# An antibody Fv against RimO, one mutation at a time

A lysine on one of the target's helices sits at the centre of this site, with both antibody chains gathered around its positive charge. The target is the N-terminal MTTase domain of RimO, the ribosomal protein uS12 methylthiotransferase of Syntrophobacter fumaroxidans.

Target sequence: KSAALVSLGCAKNLVDSESMVSQLIELGYEMTPEVSQAALILVNTCGFLESAVRESIDTVLQLAGYKASGSCEKLVVAGCMVQRYGKKLLGLLPEVDLFLGTSHCHALKSFIRDHEA

Starting Fv: VH: EVQLVESGGGLVQPGRSLRLSCTASGFTFRSYQMDWVRQAPGKGLEWVAEIQNKKLSGHTEYAESVKGRFTISRDDSKSIVYLQMNSLRTEDTALYYCTRYPHPFSPNIPPGDGGVWGKGTTVTVSS VL: DIQMTQSPSSVSASVGDRVTITCRASQSIGDDLNWYQQKPGKAPKLLIYKASSLQSGVPSRFSGSGSGTDFTLTISSLQPEDFASYFCQQRDGYGSTFGGGTKVEME

Structure prediction before any mutation:
Amino acid sequence: KSAALVSLGCAKNLVDSESMVSQLIELGYEMTPEVSQAALILVNTCGFLESAVRESIDTVLQLAGYKASGSCEKLVVAGCMVQRYGKKLLGLLPEVDLFLGTSHCHALKSFIRDHEA
Amino acid sequence: EVQLVESGGGLVQPGRSLRLSCTASGFTFRSYQMDWVRQAPGKGLEWVAEIQNKKLSGHTEYAESVKGRFTISRDDSKSIVYLQMNSLRTEDTALYYCTRYPHPFSPNIPPGDGGVWGKGTTVTVSS
Amino acid sequence: DIQMTQSPSSVSASVGDRVTITCRASQSIGDDLNWYQQKPGKAPKLLIYKASSLQSGVPSRFSGSGSGTDFTLTISSLQPEDFASYFCQQRDGYGSTFGGGTKVEME
Repeated sequence: KSAALVSLGCAKNLVDSESMVSQLIELGYEMTPEVSQAALILVNTCGFLESAVRESIDTVLQLAGYKASGSCEKLVVAGCMVQRYGKKLLGLLPEVDLFLGTSHCHALKSFIRDHEA
Repeated sequence: EVQLVESGGGLVQPGRSLRLSCTASGFTFRSYQMDWVRQAPGKGLEWVAEIQNKKLSGHTEYAESVKGRFTISRDDSKSIVYLQMNSLRTEDTALYYCTRYPHPFSPNIPPGDGGVWGKGTTVTVSS
Repeated sequence: DIQMTQSPSSVSASVGDRVTITCRASQSIGDDLNWYQQKPGKAPKLLIYKASSLQSGVPSRFSGSGSGTDFTLTISSLQPEDFASYFCQQRDGYGSTFGGGTKVEME
């Protein structure tokens, strides 16, 4: 099973992305650059600037298309946008299976395991 | 019929612990944010804590007055939300309500399933 | 924490009166404000959400207005069943704060 990372943002995102990628590998995912072919798409977002929030939302909506026309089974959105706007995103981005704020990125593995159960 | 039933209240001495439970039925519990709200005798309402659904990573928030002492949690398989209350103080004396936050699908759609409250469970903290 | 200042703390009124209750937030909360009615011994009941939207099953004599920091609940013609306490609640983002409440009593 394959996973793709889409990283949207600042240098602060890099540490969280590395942690989350490591957790996906521990779950048995193989990382791929081919987003359209990934079974799991992880989007790591920035939310400090309004333009970055808009870009993140637009990207997530585009990637949600792969749940219908691609291989995507899970869409995970993480990072600063989620930490700041979390519960408002539920209505705006219904195709997203899991939202992870920056305070929860370290526990991605356990959330994926629980979601599958 | 949508129901929330709180339990676990009682009389306890300051410094002790108590765990409240709220059993939910009649709706898809795992999809909803759940909250605890308390009301001291003869006083107004005070929000205590909230816990998000799994899509929001079960994120929790607490009122400043209880942060570090209270822990909200949920068991979606049993449809129960809990409030673990440690280091209880006399000012924690209140009727504790469990509430269901309105469904977040759209801010413009009426939360017809929102505003669901239990009957509450009484916690009395006294020497 | 966002402070919610609700006024008046009580009002004496007669059936048929127009009753107005206000809440002021310590910072802008957009329209993320609810109004509740509570009768003695009962759990609160949602009347208004998103500042001005009427909850299903609530009579049209109840209305809400405002945005930002200043909000108003109006009962256009008070009925006998409207004697109760009323609370505003902000829900802007994570967390919540209630106003101090307003008791509407029979004159």

All structures and outcomes here are computed, and none is confirmed by experiment. Binder residues carry H: or L: for the heavy or light chain and are numbered sequentially along each. Target residues, such as that lysine, K87, have no prefix. Each step mutates the parent, the best design so far.

## Step 1: H:S57D

H:S57, in CDR-H2, hydrogen-bonds to the backbone of strand residue F99 and rests against H104 and F111. Aspartate is predicted to render the binder far less potent at binding the target. No reliable pose emerges, so we can only suspect that a larger, charged group fits poorly here. The parent stays.

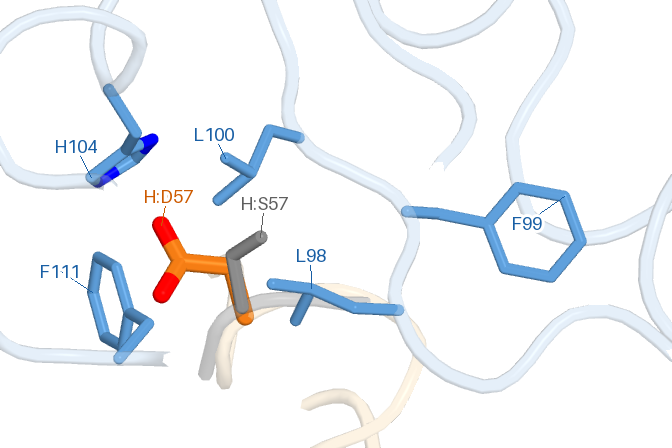
H:S57D near F99, H104 and F111, with the old side chain gray, the new one orange and target residues blue. The close-ups each come from a single predicted structure, whose polar contacts are dashed; a bond that most other predictions lack is treated as absent in the text.

## Step 2: L:Y94F

L:Y94, in CDR-L3, lies against G86 and K87. The phenylalanine variant's predicted affinity sinks far below the parent's, and tyrosine stays. Only a hydroxyl is removed, which suggests that it matters, but the pose is too uncertain to show how.

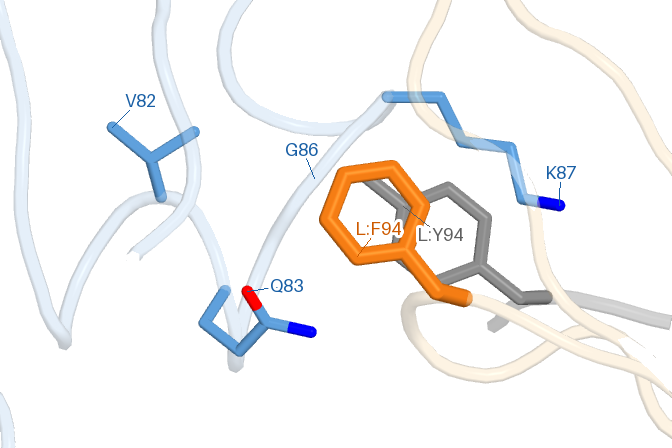
L:Y94F beside target V82, Q83, G86 and K87.

## Step 3: H:F105P

H:F105, in CDR-H3, just grazes G91. The binder with proline is a stronger predicted hit and becomes the parent. H:P105 meets L90, a contact H:P104 gives up, and forms a backbone-to-backbone hydrogen bond with G91. A compact, rigid residue may help the loop settle against the helix.

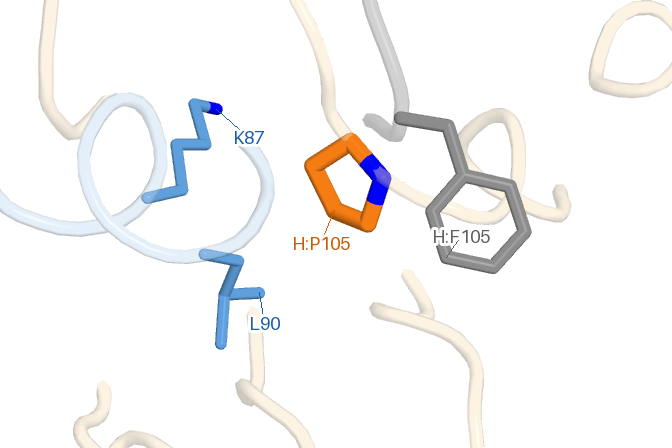
H:F105P near target K87 and L90, with the old binder overlaid on the new pose.

## Step 4: L:G93M

The backbone of L:G93, in CDR-L3, hydrogen-bonds to K87. Methionine renders the binder far less potent in the prediction and is dropped. The complex cannot be placed with confidence; perhaps the loop needs glycine's flexibility or lacks room for a long side chain.

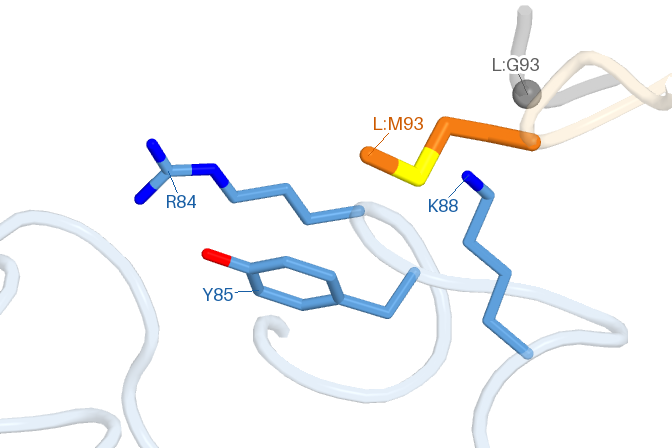
L:G93M with target R84, Y85 and K88.

## Step 5: H:N53D

H:N53, in CDR-H2, makes only glancing contact with L90. The aspartate variant's computed affinity falls far below the parent's, so asparagine remains. There is no trustworthy pose, and the slight original contact does not explain so large a loss.

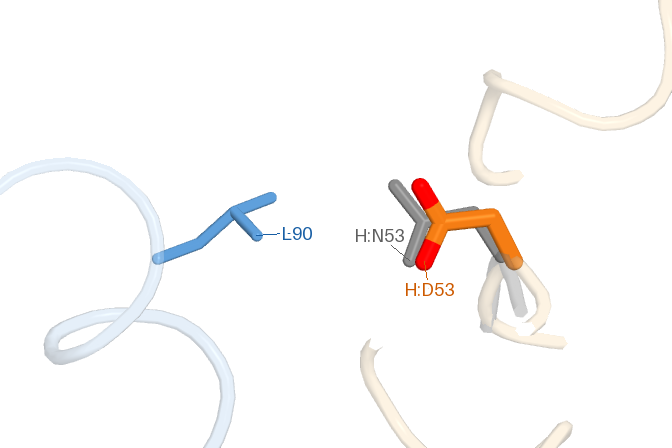
H:N53D next to target L90.

## Step 6: H:Y101D

H:Y101, in CDR-H3, leans on K87. With aspartate, the binder is modelled as a stronger hit, and the mutation is carried forward. H:D101 forms a salt bridge with K87, and this charge pairing likely drives the gain. Elsewhere H:K55 picks up contact with F99, H:H103 with K87 and H:P107 with G91, while L:G93 loses its bond to K87.

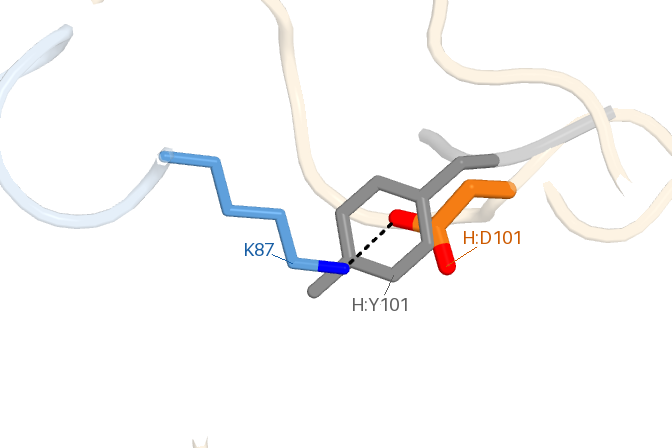
H:Y101D and target K87.

## Step 7: H:K55M

H:K55, in CDR-H2, touches L90, D97 and F99, hydrogen-bonds to the backbones of P94 and V96, and pairs its own backbone with that of F99. Methionine is expected to render the binder less potent, and the parent stands. Only the L90 contact and the F99 backbone bond survive. The lost hydrogen bonds are one candidate explanation, but methionine's own fit may matter more.

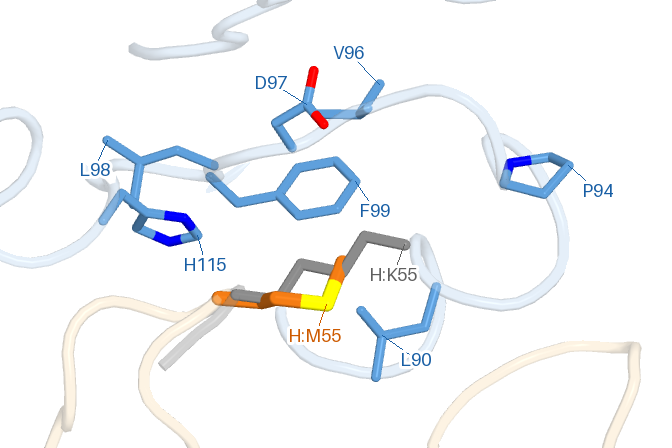
H:K55M among target L90, P94, V96, D97 and F99.

## Step 8: L:R91D

L:R91, in CDR-L3, holds a positive charge close to K87. The aspartate variant's predicted affinity rises above the parent's, making it the new parent. L:D91 forms a salt bridge with K87, although H:K55 stops packing against F99 and L:Y94 loses a hydrogen bond to the Q83 backbone. Relief of charge repulsion plausibly outweighs these losses.

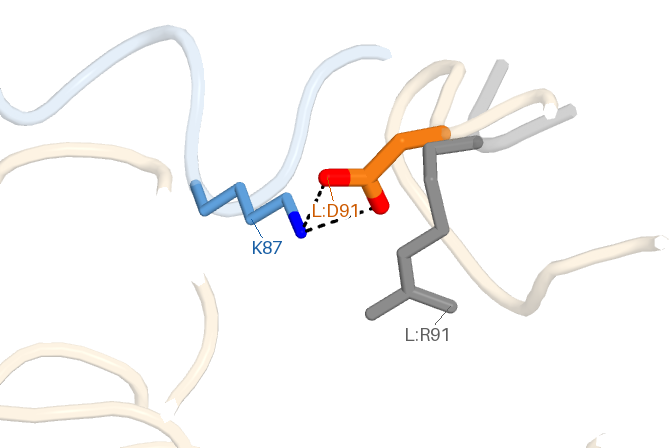
L:R91D and target K87.

## Step 9: H:S57H

H:S57 still bonds to the F99 backbone beside H104 and F111. The binder with histidine is a weaker predicted hit and is set aside. The ring contacts L100, H104 and F111, but the F99 bond is gone, possibly because histidine is too bulky to sit as serine does.

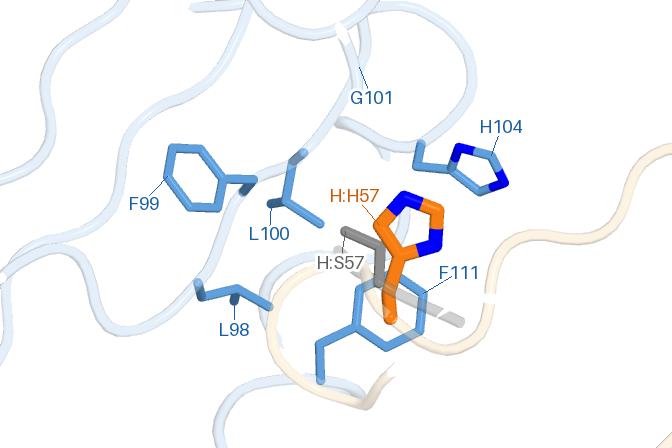
H:S57H near target F99, L100, H104 and F111.

## Step 10: H:H103E

H:H103, in CDR-H3, rests on K87. Glutamate is predicted to render the binder less potent, so histidine is kept. H:E103 scarcely reaches K87 and makes no salt bridge. Although H:K54 gains contact with D114, the mutation seems to surrender useful packing without pairing the new charge.

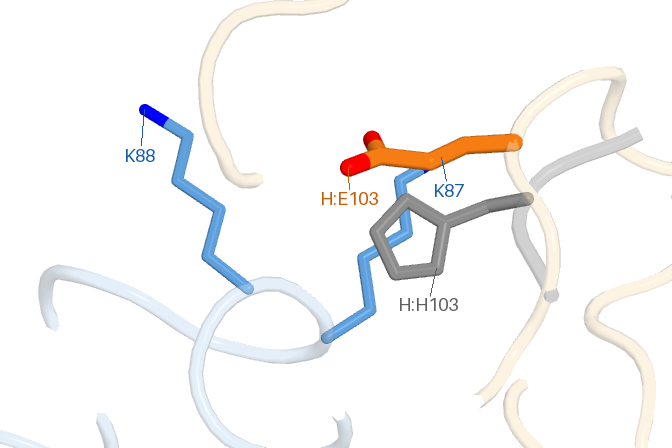
H:H103E beside target K87 and K88.

## Step 11: H:P105W

In the current parent, H:P105 only brushes L90. The tryptophan variant's modelled affinity drops below the parent's, and proline stays. H:W105 lies against K87 and K88 and makes a backbone bond with G91, but H:P107 loses contact with G91 and P94. Like phenylalanine, this large aromatic may compromise how the rest of the loop sits.

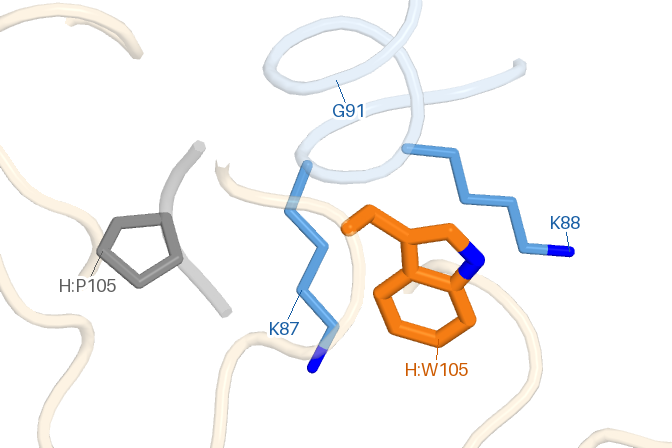
H:P105W near target K87, K88 and G91, with the old binder overlaid on the new pose.

## Step 12: L:D91S

L:D91 forms a salt bridge with K87. The binder with serine is predicted to be a comparable hit, and the parent is unchanged. L:S91 hydrogen-bonds to K87 instead. Since a neutral partner does about as well, the gain in step 8 probably owes most to removing arginine.

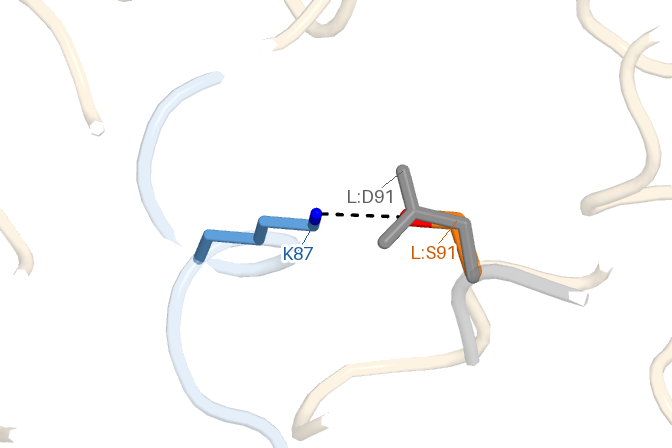
L:D91S and target K87.

## Step 13: H:K55D

H:K55 now touches L90 and bonds to the backbones of P94, V96 and F99. Aspartate renders the binder far less potent in the model and is discarded. It keeps the F99 bond and adds one to H115, but loses L90, P94 and V96. A carboxylate may be unwelcome near backbone carbonyls and the acidic D97.

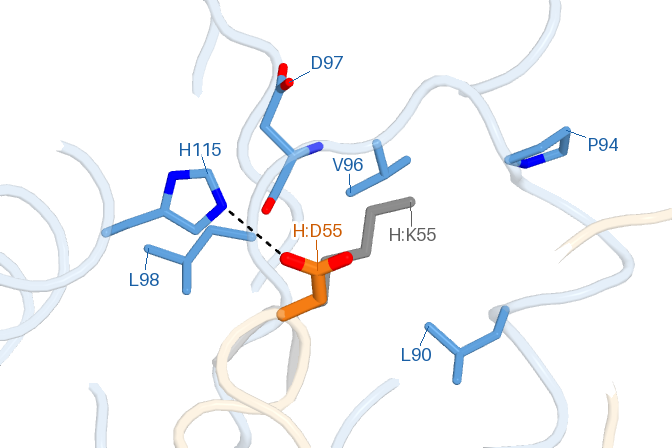
H:K55D among target L90, P94, V96, D97 and H115.

## Step 14: H:Q33Y

H:Q33, in CDR-H1, hydrogen-bonds to K87. The tyrosine variant's expected affinity sinks far below the parent's, so glutamine remains. H:Y33 bonds to the K87 backbone and contacts K87 and L90, while H:E50 gains a salt bridge with K87. These contacts do not explain the loss, though the ring may crowd the lysine's surroundings.

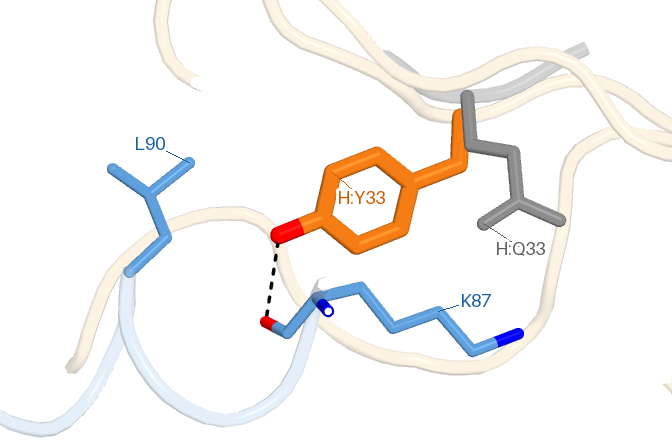
H:Q33Y with target K87 and L90.

## Step 15: H:S57R

We return to H:S57, held between the F99 backbone, H104 and F111. The binder with arginine is a far weaker computed hit and is not kept. Arginine preserves those contacts, adds packing with F99 and L100, and hydrogen-bonds to H104. However, H:H59 loses its hold on H104, suggesting that the long side chain displaces a useful neighbour.

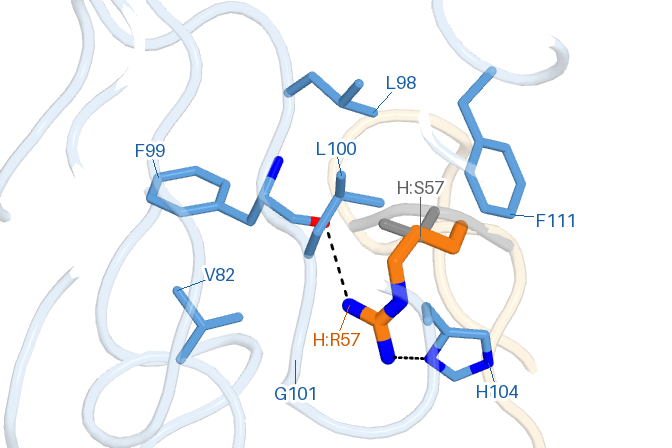
H:S57R near target F99, L100, H104 and F111.

## Step 16: H:K55T

H:K55 contacts L90 and the backbones of P94, V96 and F99. Threonine is predicted to render the binder neither more nor less potent, and the parent keeps lysine. H:T55 packs against L90 and F99 and retains the F99 backbone bond. The bonds to P94 and V96 thus look dispensable, so their loss alone cannot explain methionine or aspartate.

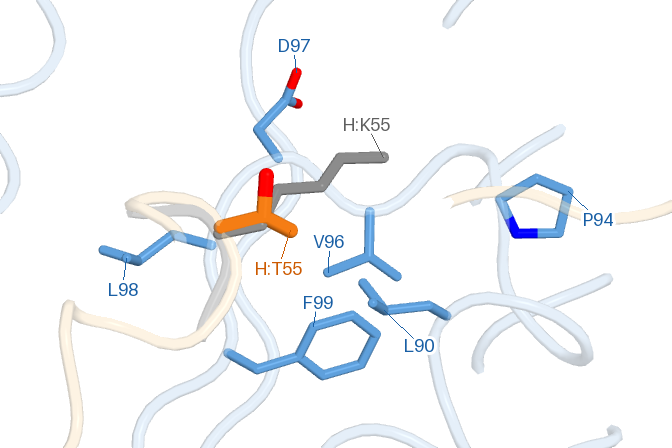
H:K55T among target L90, P94, V96 and F99.

## Step 17: H:S57V

H:S57 offers a small polar side chain to the F99 backbone, H104 and F111. The valine variant's predicted affinity falls far below the parent's, and serine stays. Valine touches L98, F99, L100, H104 and F111 and pairs its backbone with F99, yet H:H59 again loses H104. Even modest extra bulk, here without a hydroxyl, appears to disturb this corner.

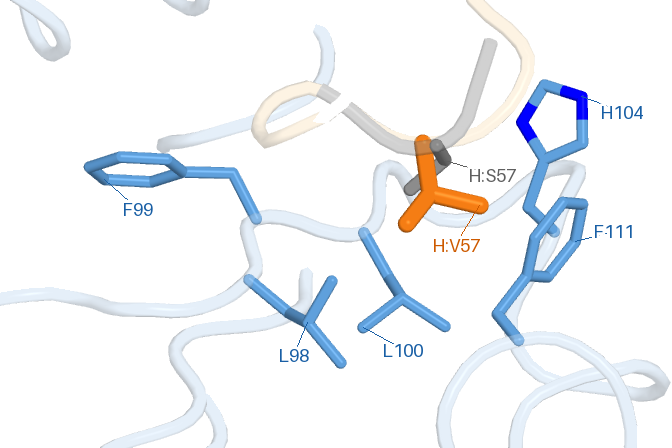
H:S57V near target L98, F99, L100, H104 and F111.

## The design with H:Y101D/H:F105P/L:R91D

The best design carries H:Y101D/H:F105P/L:R91D. Its modelled interface is confident, and it is predicted to bind far better than the start.

Final Fv: VH: EVQLVESGGGLVQPGRSLRLSCTASGFTFRSYQMDWVRQAPGKGLEWVAEIQNKKLSGHTEYAESVKGRFTISRDDSKSIVYLQMNSLRTEDTALYYCTRDPHPPSPNIPPGDGGVWGKGTTVTVSS VL: DIQMTQSPSSVSASVGDRVTITCRASQSIGDDLNWYQQKPGKAPKLLIYKASSLQSGVPSRFSGSGSGTDFTLTISSLQPEDFASYFCQQDDGYGSTFGGGTKVEME

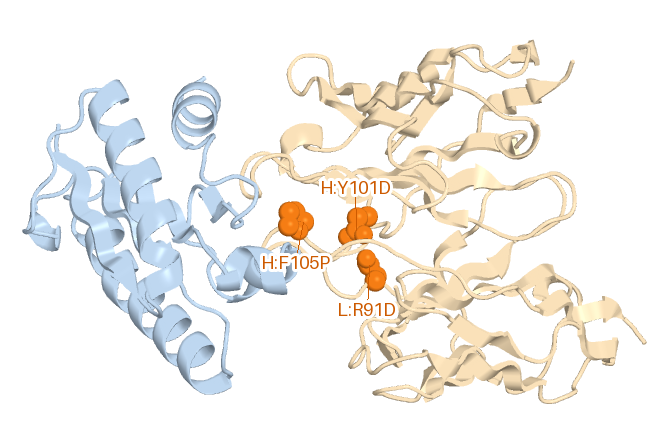
The final complex, with the target pale blue, the binder pale orange and side chains that differ from the start as orange spheres.

## What this target wants

The predictions favor acidic or polar partners around K87: aspartate at H:101, aspartate or serine at L:91, and glutamine at H:33. Arginine at L:91 and tyrosine at H:33 are disfavored. Acid does not help everywhere, since H:103 does better with histidine's packing than with glutamate. The neighbouring K88 pairs with L:D32 and L:D92, neither of which is varied here.

Along the F99 strand, the predictions favor a small serine at H:57, with H:H59 free to reach H104 and H:L56 lying against L90 and F99. Every replacement tried at H:57 fares worse, even those that add contacts. H:55 accepts lysine or threonine, but methionine is poorer, and aspartate is strongly disfavored there, as at H:53 and H:57.

Against the helix, the predictions favor proline over large aromatics at H:105, glycine over methionine at L:93, and tyrosine, with its hydroxyl, at L:94.